The target, a sortilin N-terminal domain-containing protein from Entotheonella: MAVAGSSSKRVWASTARDLFTSVDMGETWESLDIKANWPLPYARGIAVKADNPNVLFAGCGETTTGENGHILRTTDFGVTWDTLPLPVPPNATIWGFATHAANADRILAFSLFGEVYSSEDAGESWRKIEREFGEIRAIAWLPN

The starting design, a 66-residue minibinder: DYVLVNLYVEDEDNNTTTVDVPGFDDDADGQRRTVDATVGSDRFVIRLRVEDGELRITVEEVDPSN

Predicted complex (target, then binder):
Amino acid sequence: MAVAGSSSKRVWASTARDLFTSVDMGETWESLDIKANWPLPYARGIAVKADNPNVLFAGCGETTTGENGHILRTTDFGVTWDTLPLPVPPNATIWGFATHAANADRILAFSLFGEVYSSEDAGESWRKIEREFGEIRAIAWLPN
Amino acid sequence: DYVLVNLYVEDEDNNTTTVDVPGFDDDADGQRRTVDATVGSDRFVIRLRVEDGELRITVEEVDPSN
Repeated sequence: MAVAGSSSKRVWASTARDLFTSVDMGETWESLDIKANWPLPYARGIAVKADNPNVLFAGCGETTTGENGHILRTTDFGVTWDTLPLPVPPNATIWGFATHAANADRILAFSLFGEVYSSEDAGESWRKIEREFGEIRAIAWLPN
Repeated sequence: DYVLVNLYVEDEDNNTTTVDVPGFDDDADGQRRTVDATVGSDRFVIRLRVEDGELRITVEEVDPSN
């Protein structure tokens, strides 16, 4: 009987075909079959909640740019995913997120077209930042 | 085409990093790419290759210099 205690390392690979995950550094891969299971078939940004490794956020779209986007959240380490309601639909693929250990419940998300969404409750509700920024490929926030 | 790899390490900070591999055609047999990544203080080498029409991705942790 193996004693639990090995450090978890996880790899997520997004390709044009699917989103895959590996817990053995790429020796084996499991497909999430997102073309069948997600509202849009191309996964982009993935972020882990700073204080809970079972909670992840993922962004999707039709393609790299897309015309639509969705934010999904898992609370069971990717076994099931929920599409989170947004107050204003994104007009491009959700490319990424910003998280920080100083406030694990604050999540920022952005689309490629500079639409930025903010949650203060770990994704239970979102608001859209009223200003749209140009193309964004990465964001961050700092605790004060 | 386009491959994106996210690495997650469960440690006290639950660090992640994302590596884009633009221009990688996951259908082109024989294609290969090596990229470096750092997650927290841990360093990794990500190797991508297409063999027999299938994408293979492996990740190897690189020993720290001491």

The site lay along a target strand running from Arg10 to Thr15, with Lys9 and Arg17 in loops at either end. Tyr42, Arg44, Ile46 and Val48 lined one side, and Met25 and Trp29 the other. In the starting design, the binder's first strand paired with this target strand through backbone hydrogen bonds, while its Phe44, Ile57 and Val59 covered the side bearing Met25 and Trp29. Acidic binder residues formed salt bridges to the target: Asp20 to Arg44, Asp26 and Asp27 to Arg17, and Glu61 to Lys9.

Nothing here was measured; every structure and outcome was computed. Each variant was built on the best design up to that point, called the baseline, and compared with it.

The first variant, Glu12 to Lys, was predicted to leave binding essentially unchanged. Neither side chain made a lasting contact with the target from this binder loop, which probably explains why even a reversal of charge was tolerated. The starting design remained the baseline.

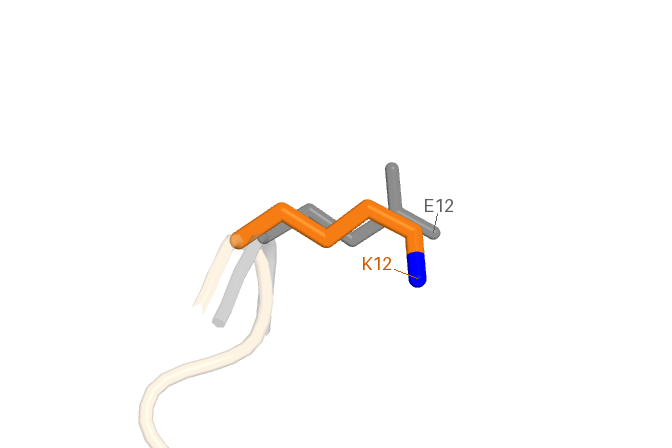
Glu12 to Lys, with no target residue near enough to draw; in the close-ups the old side chain is gray, the new one orange and target residues blue. These views use one predicted model apiece and draw its polar contacts as dashes; a bond that most other predictions lack is treated as absent in the text.

Replacing Glu61 with Tyr was predicted to weaken binding. The glutamate, in the binder's fifth strand, had formed a salt bridge with the target's Lys9, a pairing that a neutral phenol cannot reproduce. Loss of that bridge is a plausible cause, although the variant could not be placed reliably on the target. Glu61 was retained.

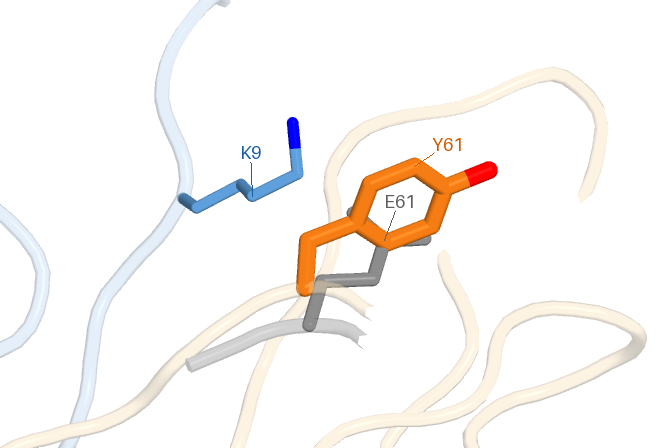
Glu61 to Tyr, shown with the target's Lys9.

Thr18 to Glu, in the second strand, was also predicted to weaken binding. The threonine had only grazed the target's Ile46, and the variant's position was uncertain, so the contacts offer little explanation. Glutamate may have suited the strand less well than a β-branched residue. The replacement was dropped.

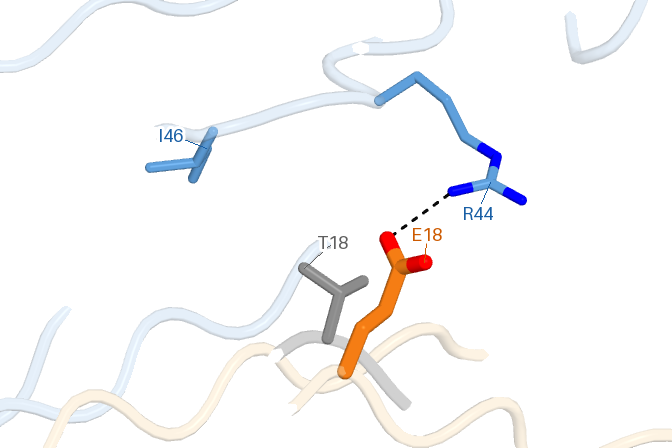
Thr18 to Glu, with the target's Arg44 and Ile46.

Three replacements made together, Leu4 to Asn, Asn6 to Ser and Tyr8 to Ile, were predicted to strengthen binding. All three positions kept their backbone hydrogen bonds, to the target's Ser14, Trp12 and Arg10 respectively, so the differences lay in the side chains. Asn4 gave up the leucine's contact with target Arg44 and hydrogen-bonded to Tyr42. Ser6 lost the asparagine's bond to the backbone of target Ile46. Ile8 rested against the target's Trp12 and Val48, where the tyrosine had touched Arg10, Val48 and Pro53. A branched aliphatic residue suits both a strand and such nonpolar neighbours, but the gain cannot be assigned to any single replacement. This variant became the baseline.

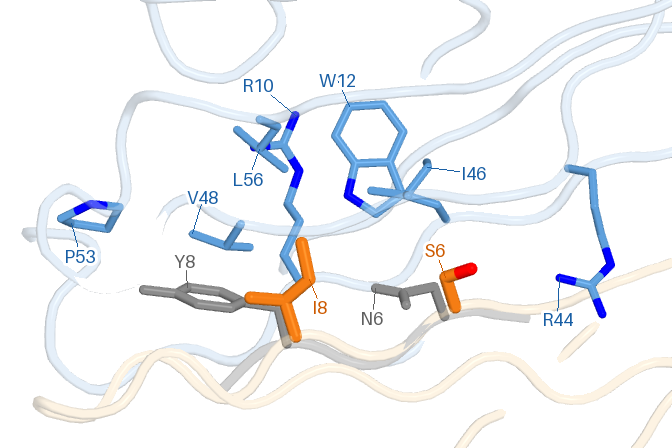
Tyr8 to Ile and Asn6 to Ser, with target residues including Arg10, Trp12, Ile46 and Val48.

The next variant combined Glu10 to Ala, Leu55 to Val and Ile57 to Val, and it was predicted to weaken binding greatly. No dependable arrangement of the complex emerged. In the baseline, Glu10 had only brushed the target's Ser6, Ser8 and Phe77, and Leu55 had been marginally in touch with Thr15, whereas Ile57 lay against target Trp29 and made a backbone hydrogen bond to it. Shortening three side chains at once may have cost packing at the interface or within the binder itself. None was kept.

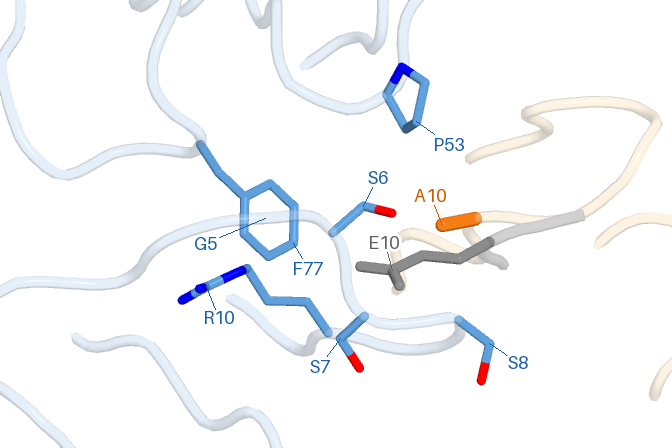
Glu10 to Ala, with target residues including Ser6, Ser8, Arg10 and Phe77.

For Asp26 to Asn, the prediction was weaker binding. In this baseline the aspartate sat in a binder loop at the fringe of the target's Thr15, Ala16 and Arg17. The asparagine stayed loosely near the first two but lost touch with Arg17. Because the two side chains are almost the same size, the result suggests that negative charge near the arginine mattered even without a close salt bridge. The baseline stood.

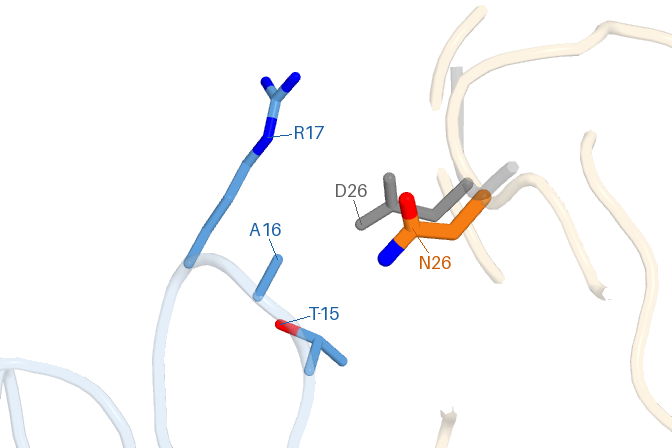
Asp26 to Asn, beside the target's Thr15, Ala16 and Arg17.

Asp20 to Trp was predicted to weaken binding severely. From the second strand, the aspartate had formed a salt bridge with the target's Arg44. The tryptophan still lay against that arginine, but an indole ring, though able to stack on a guanidinium group, apparently made a poor substitute for a compact counter-charge. Asp20 stayed.

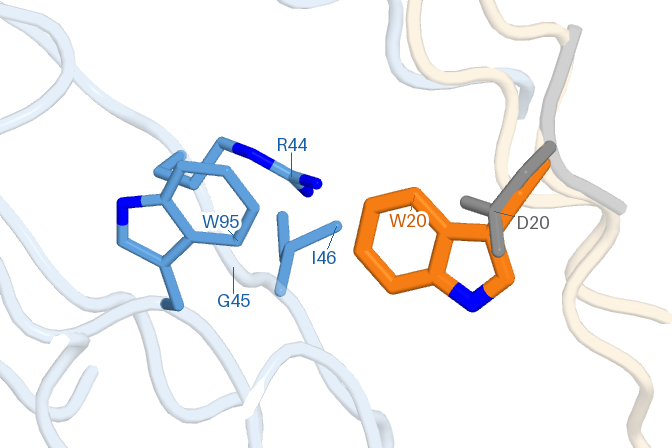
Asp20 to Trp, with the old binder laid onto the new pose and the target's Arg44, Gly45, Ile46 and Trp95 drawn.

Lengthening Asp26 to Glu was predicted to strengthen binding. Where the aspartate had hovered at the edge of the site, the glutamate formed a salt bridge with the target's Arg17, lay against Thr15 and Arg17, and hydrogen-bonded to Thr15 and the backbone of Ala16. The extra methylene probably supplied the necessary reach while preserving the charge.

The binder also shifted, and its strand pairing moved along the target by two residues. Binder Ser6 now paired with Ser14 instead of Trp12, Ile8 paired with Trp12, and Leu7 moved from Val11 to Ala13. The predicted gain may therefore reflect this new register as well as the local contacts. The variant was adopted as the baseline.

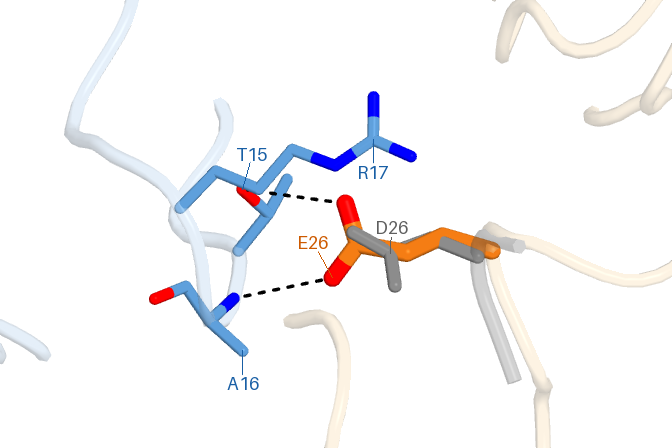
Asp26 to Glu, beside the target's Thr15, Ala16 and Arg17.

A variant carrying Glu10 to Thr, Thr16 to Ala and Asp42 to Arg was predicted to weaken binding. In the new register, Glu10 had paired with the backbone of target Arg10, formed a salt bridge with its side chain and contacted Trp12 and Val48; the threonine kept only the Val48 contact. Position 16 had only slight contact before and after. Binder Asp42 had been bridged to target Lys9, and the arginine put a positive charge beside that lysine. Binder Glu26 also lost its hydrogen bond to Thr15. Repulsion is a reasonable suspect, but this variant alone could not separate the three effects, and it was set aside.

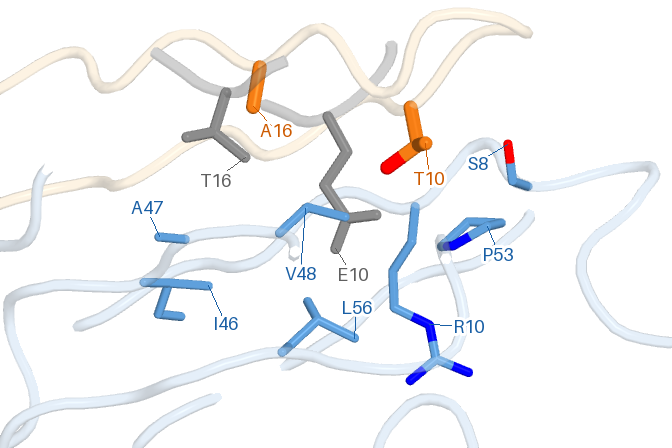
Glu10 to Thr and Thr16 to Ala, with target residues including Arg10, Ile46, Ala47 and Val48.

Predicted binding weakened with Ser6 to Tyr. The serine had contributed a backbone pairing with the target's Ser14. The tyrosine did more locally, lying against target Trp12, Arg44, Gly45 and Ile46 and hydrogen-bonding to Arg44. However, the binder slid back to its earlier register, and Ile8 lost both its pairing with Trp12 and its contact with Ile46. The ring seems to have been too bulky for the baseline arrangement, and its new contacts did not compensate. Ser6 was retained.

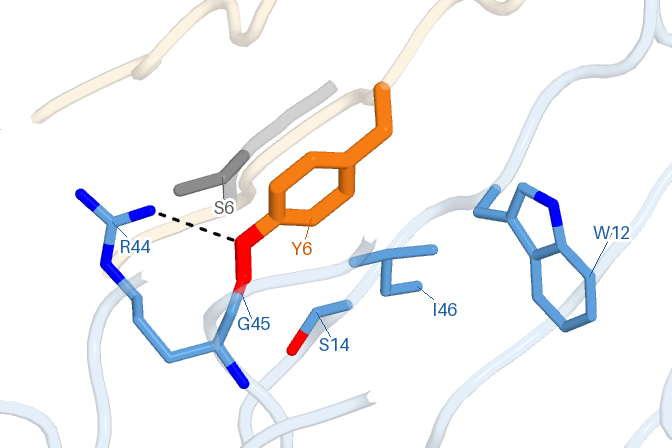
Ser6 to Tyr, with the old binder laid onto the new pose and the target's Trp12, Ser14, Arg44, Gly45 and Ile46 drawn.

Together, Val3 to Leu, Phe44 to Arg and Val59 to Phe were predicted to weaken binding sharply. Position 3 lost its faint contact with the target's Tyr42 and Thr64. Binder Phe44 had covered target Lys9 and Met25, but the arginine scarcely reached Met25. Phe59 still touched Val11 and Met25 and extended to Gly26, yet lacked the valine's backbone bond to Met25. The binder shifted, and its Ile8 and Glu10 lost contact with target Trp12. Added charge and bulk may both have disturbed this largely nonpolar patch, though their shares are unknown. The baseline was unchanged.

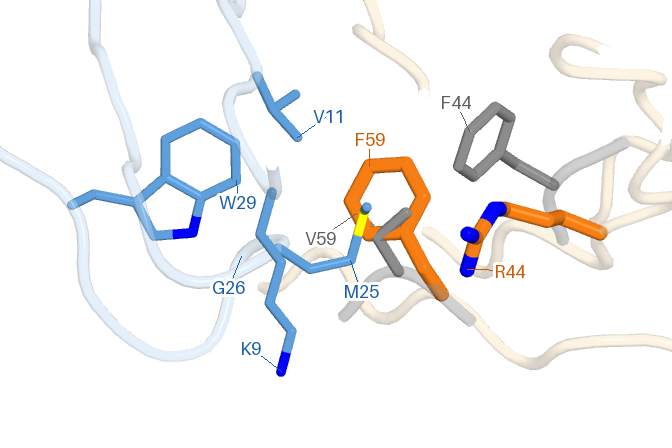
Val59 to Phe and Phe44 to Arg, with the target's Lys9, Val11, Met25, Gly26 and Trp29.

The combination of Glu10 to Trp, Thr18 to Trp and Glu26 to His was likewise predicted to weaken binding by a wide margin. Trp10 touched the target's Val48 and Pro53 but lost the glutamate's interactions with Arg10 and Trp12. Trp18 kept the threonine's contact with target Arg44 and added Ser14. His26 still rested on Thr15 and Arg17, without the salt bridge or hydrogen bonds. The strand pairing again moved toward the earlier register. Taken together, the larger rings appear not to have made up for the lost polar interactions, and all three were discarded.

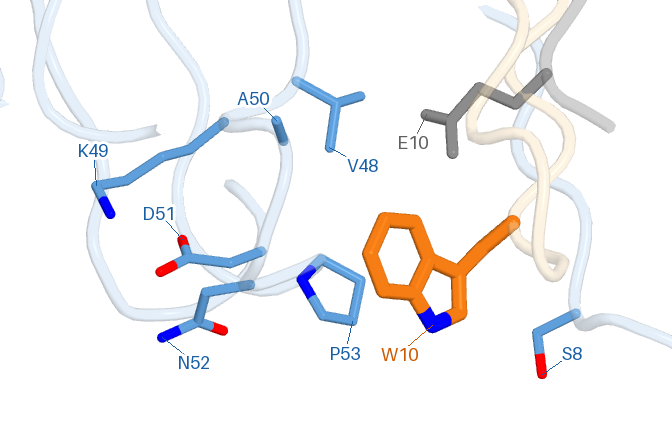
Glu10 to Trp, with the old binder laid onto the new pose and target residues including Ser8, Val48 and Pro53 drawn.

Glu26 to Arg was predicted to weaken binding. The new side chain still lay along the target's Arg17, but like charges now faced each other, and the hydrogen bonds to Thr15 and Ala16 were gone. The binder returned to the earlier register. Length without negative charge appeared insufficient here, and Glu26 was kept.

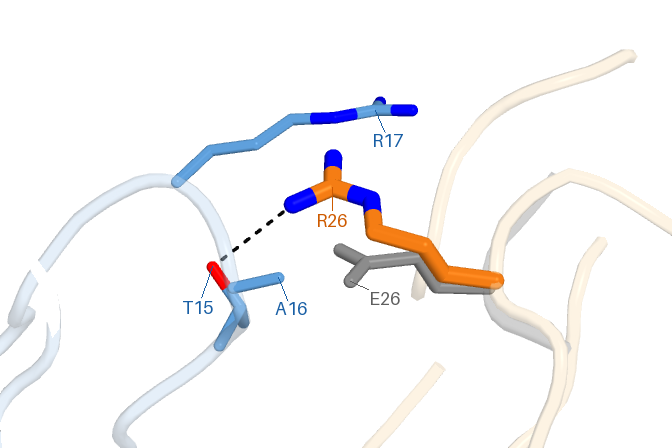
Glu26 to Arg, beside the target's Thr15, Ala16 and Arg17.

With Glu26 to Pro, the predicted weakening was large. Proline made no persistent contact with the target, forfeiting all the glutamate's interactions with Thr15, Ala16 and Arg17. Farther away, binder Glu10 lost its packing against Trp12, and Asn14 drew away from Ala50 and Pro53. Besides lacking charge, proline restricts the backbone and may have distorted the loop. It was not carried forward.

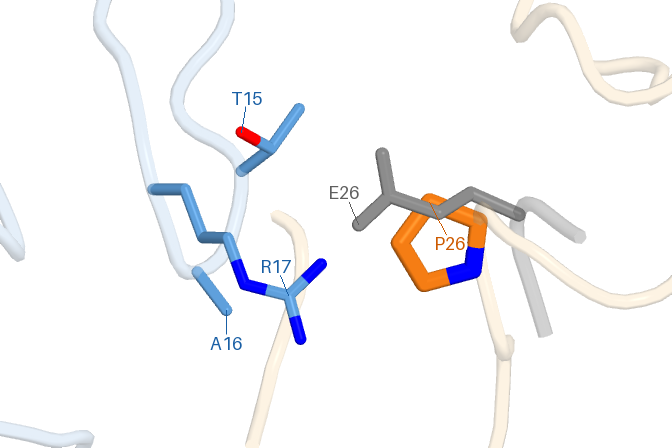
Glu26 to Pro, beside the target's Thr15, Ala16 and Arg17.

Glu60 to Trp made no appreciable difference to predicted binding. Both residues merely skimmed the target's Met25. Elsewhere, binder Asp11 gained a backbone hydrogen bond to Ser8, and Phe44 lost contact with Lys9. Neighbouring side chains in a strand point in opposite directions, so position 60 probably faced away from the surface engaged by Val59 and Glu61. The baseline stayed as it was.

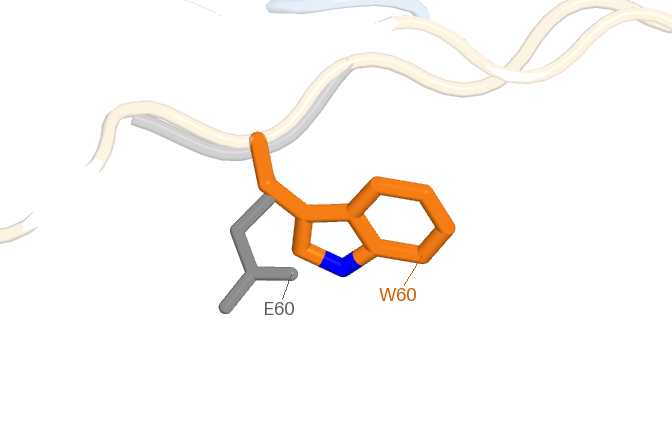
Glu60 to Trp, with no target residue near enough to draw.

Glu10 to Thr, made alone, was predicted to strengthen binding. The threonine gave up the salt bridge to the target's Arg10 and the contacts with Trp12, but kept the backbone pairing and the Val48 contact, and added hydrogen bonds to the backbones of target Ser8 and Arg10. Nearby, binder Asp11 and Asn14 gained hydrogen bonds to Ser8, while Asp42 lost its bridge to Lys9 and Val59 its backbone bond to Met25. A short, strand-favoring residue with a hydroxyl may have let this end of the strand settle closer to the target. The result also suggests that the earlier loss with Thr10 arose from its companions, Ala16, Arg42 or both. This replacement was kept.

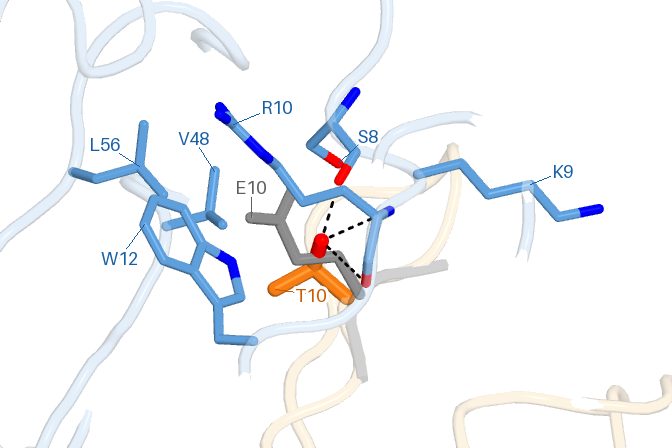
Glu10 to Thr, with target residues including Ser8, Arg10, Trp12 and Val48.

That variant was the best design overall: DYVNVSLIVTDEDNNTTTVDVPGFDEDADGQRRTVDATVGSDRFVIRLRVEDGELRITVEEVDPSN

It differed from the start by Leu4 to Asn, Asn6 to Ser, Tyr8 to Ile, Glu10 to Thr and Asp26 to Glu. Its interface was modelled with confidence, and it was predicted to bind far more strongly than the starting design.

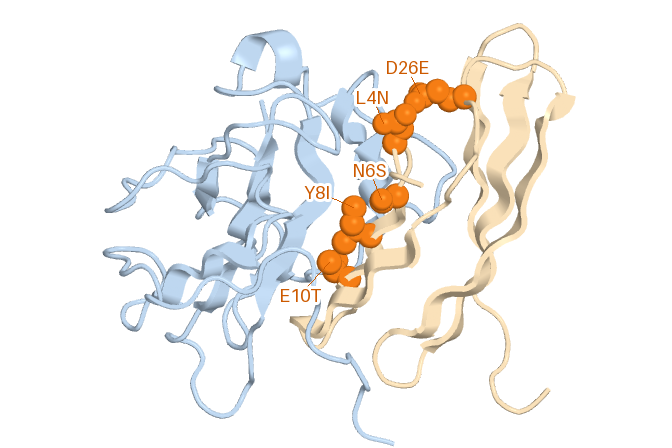
The final complex, with the target in pale blue, the binder in pale orange and the side chains that differ from the start as orange spheres.

The predictions favored a binder that paired along the target's exposed strand, with Asn4, Ser6, Ile8 and Thr10 facing the target's Ala16, Ser14, Trp12 and Arg10. Position 6 did better with a small residue than with a ring, and position 10 with a short hydroxyl-bearing one, while Ile8 supplied nonpolar contact with target Trp12 and Ile46. On the other flank, the favored designs kept hydrophobic Phe44, Ile57 and Val59 against the target's Val11, Met25 and Trp29, although these were only varied in combinations.

Around that core, the predictions favored acidic partners for the target's basic residues: Asp20 for Arg44, Glu61 for Lys9 and, for Arg17, the longer Glu26 alongside the untested Asp27. They disfavored neutral or positive residues in place of the tested acids, proline at position 26, and bulk that displaced the strand pairing. Binder positions 12 and 60, with little or no target contact, tolerated drastic replacements but offered no predicted gain.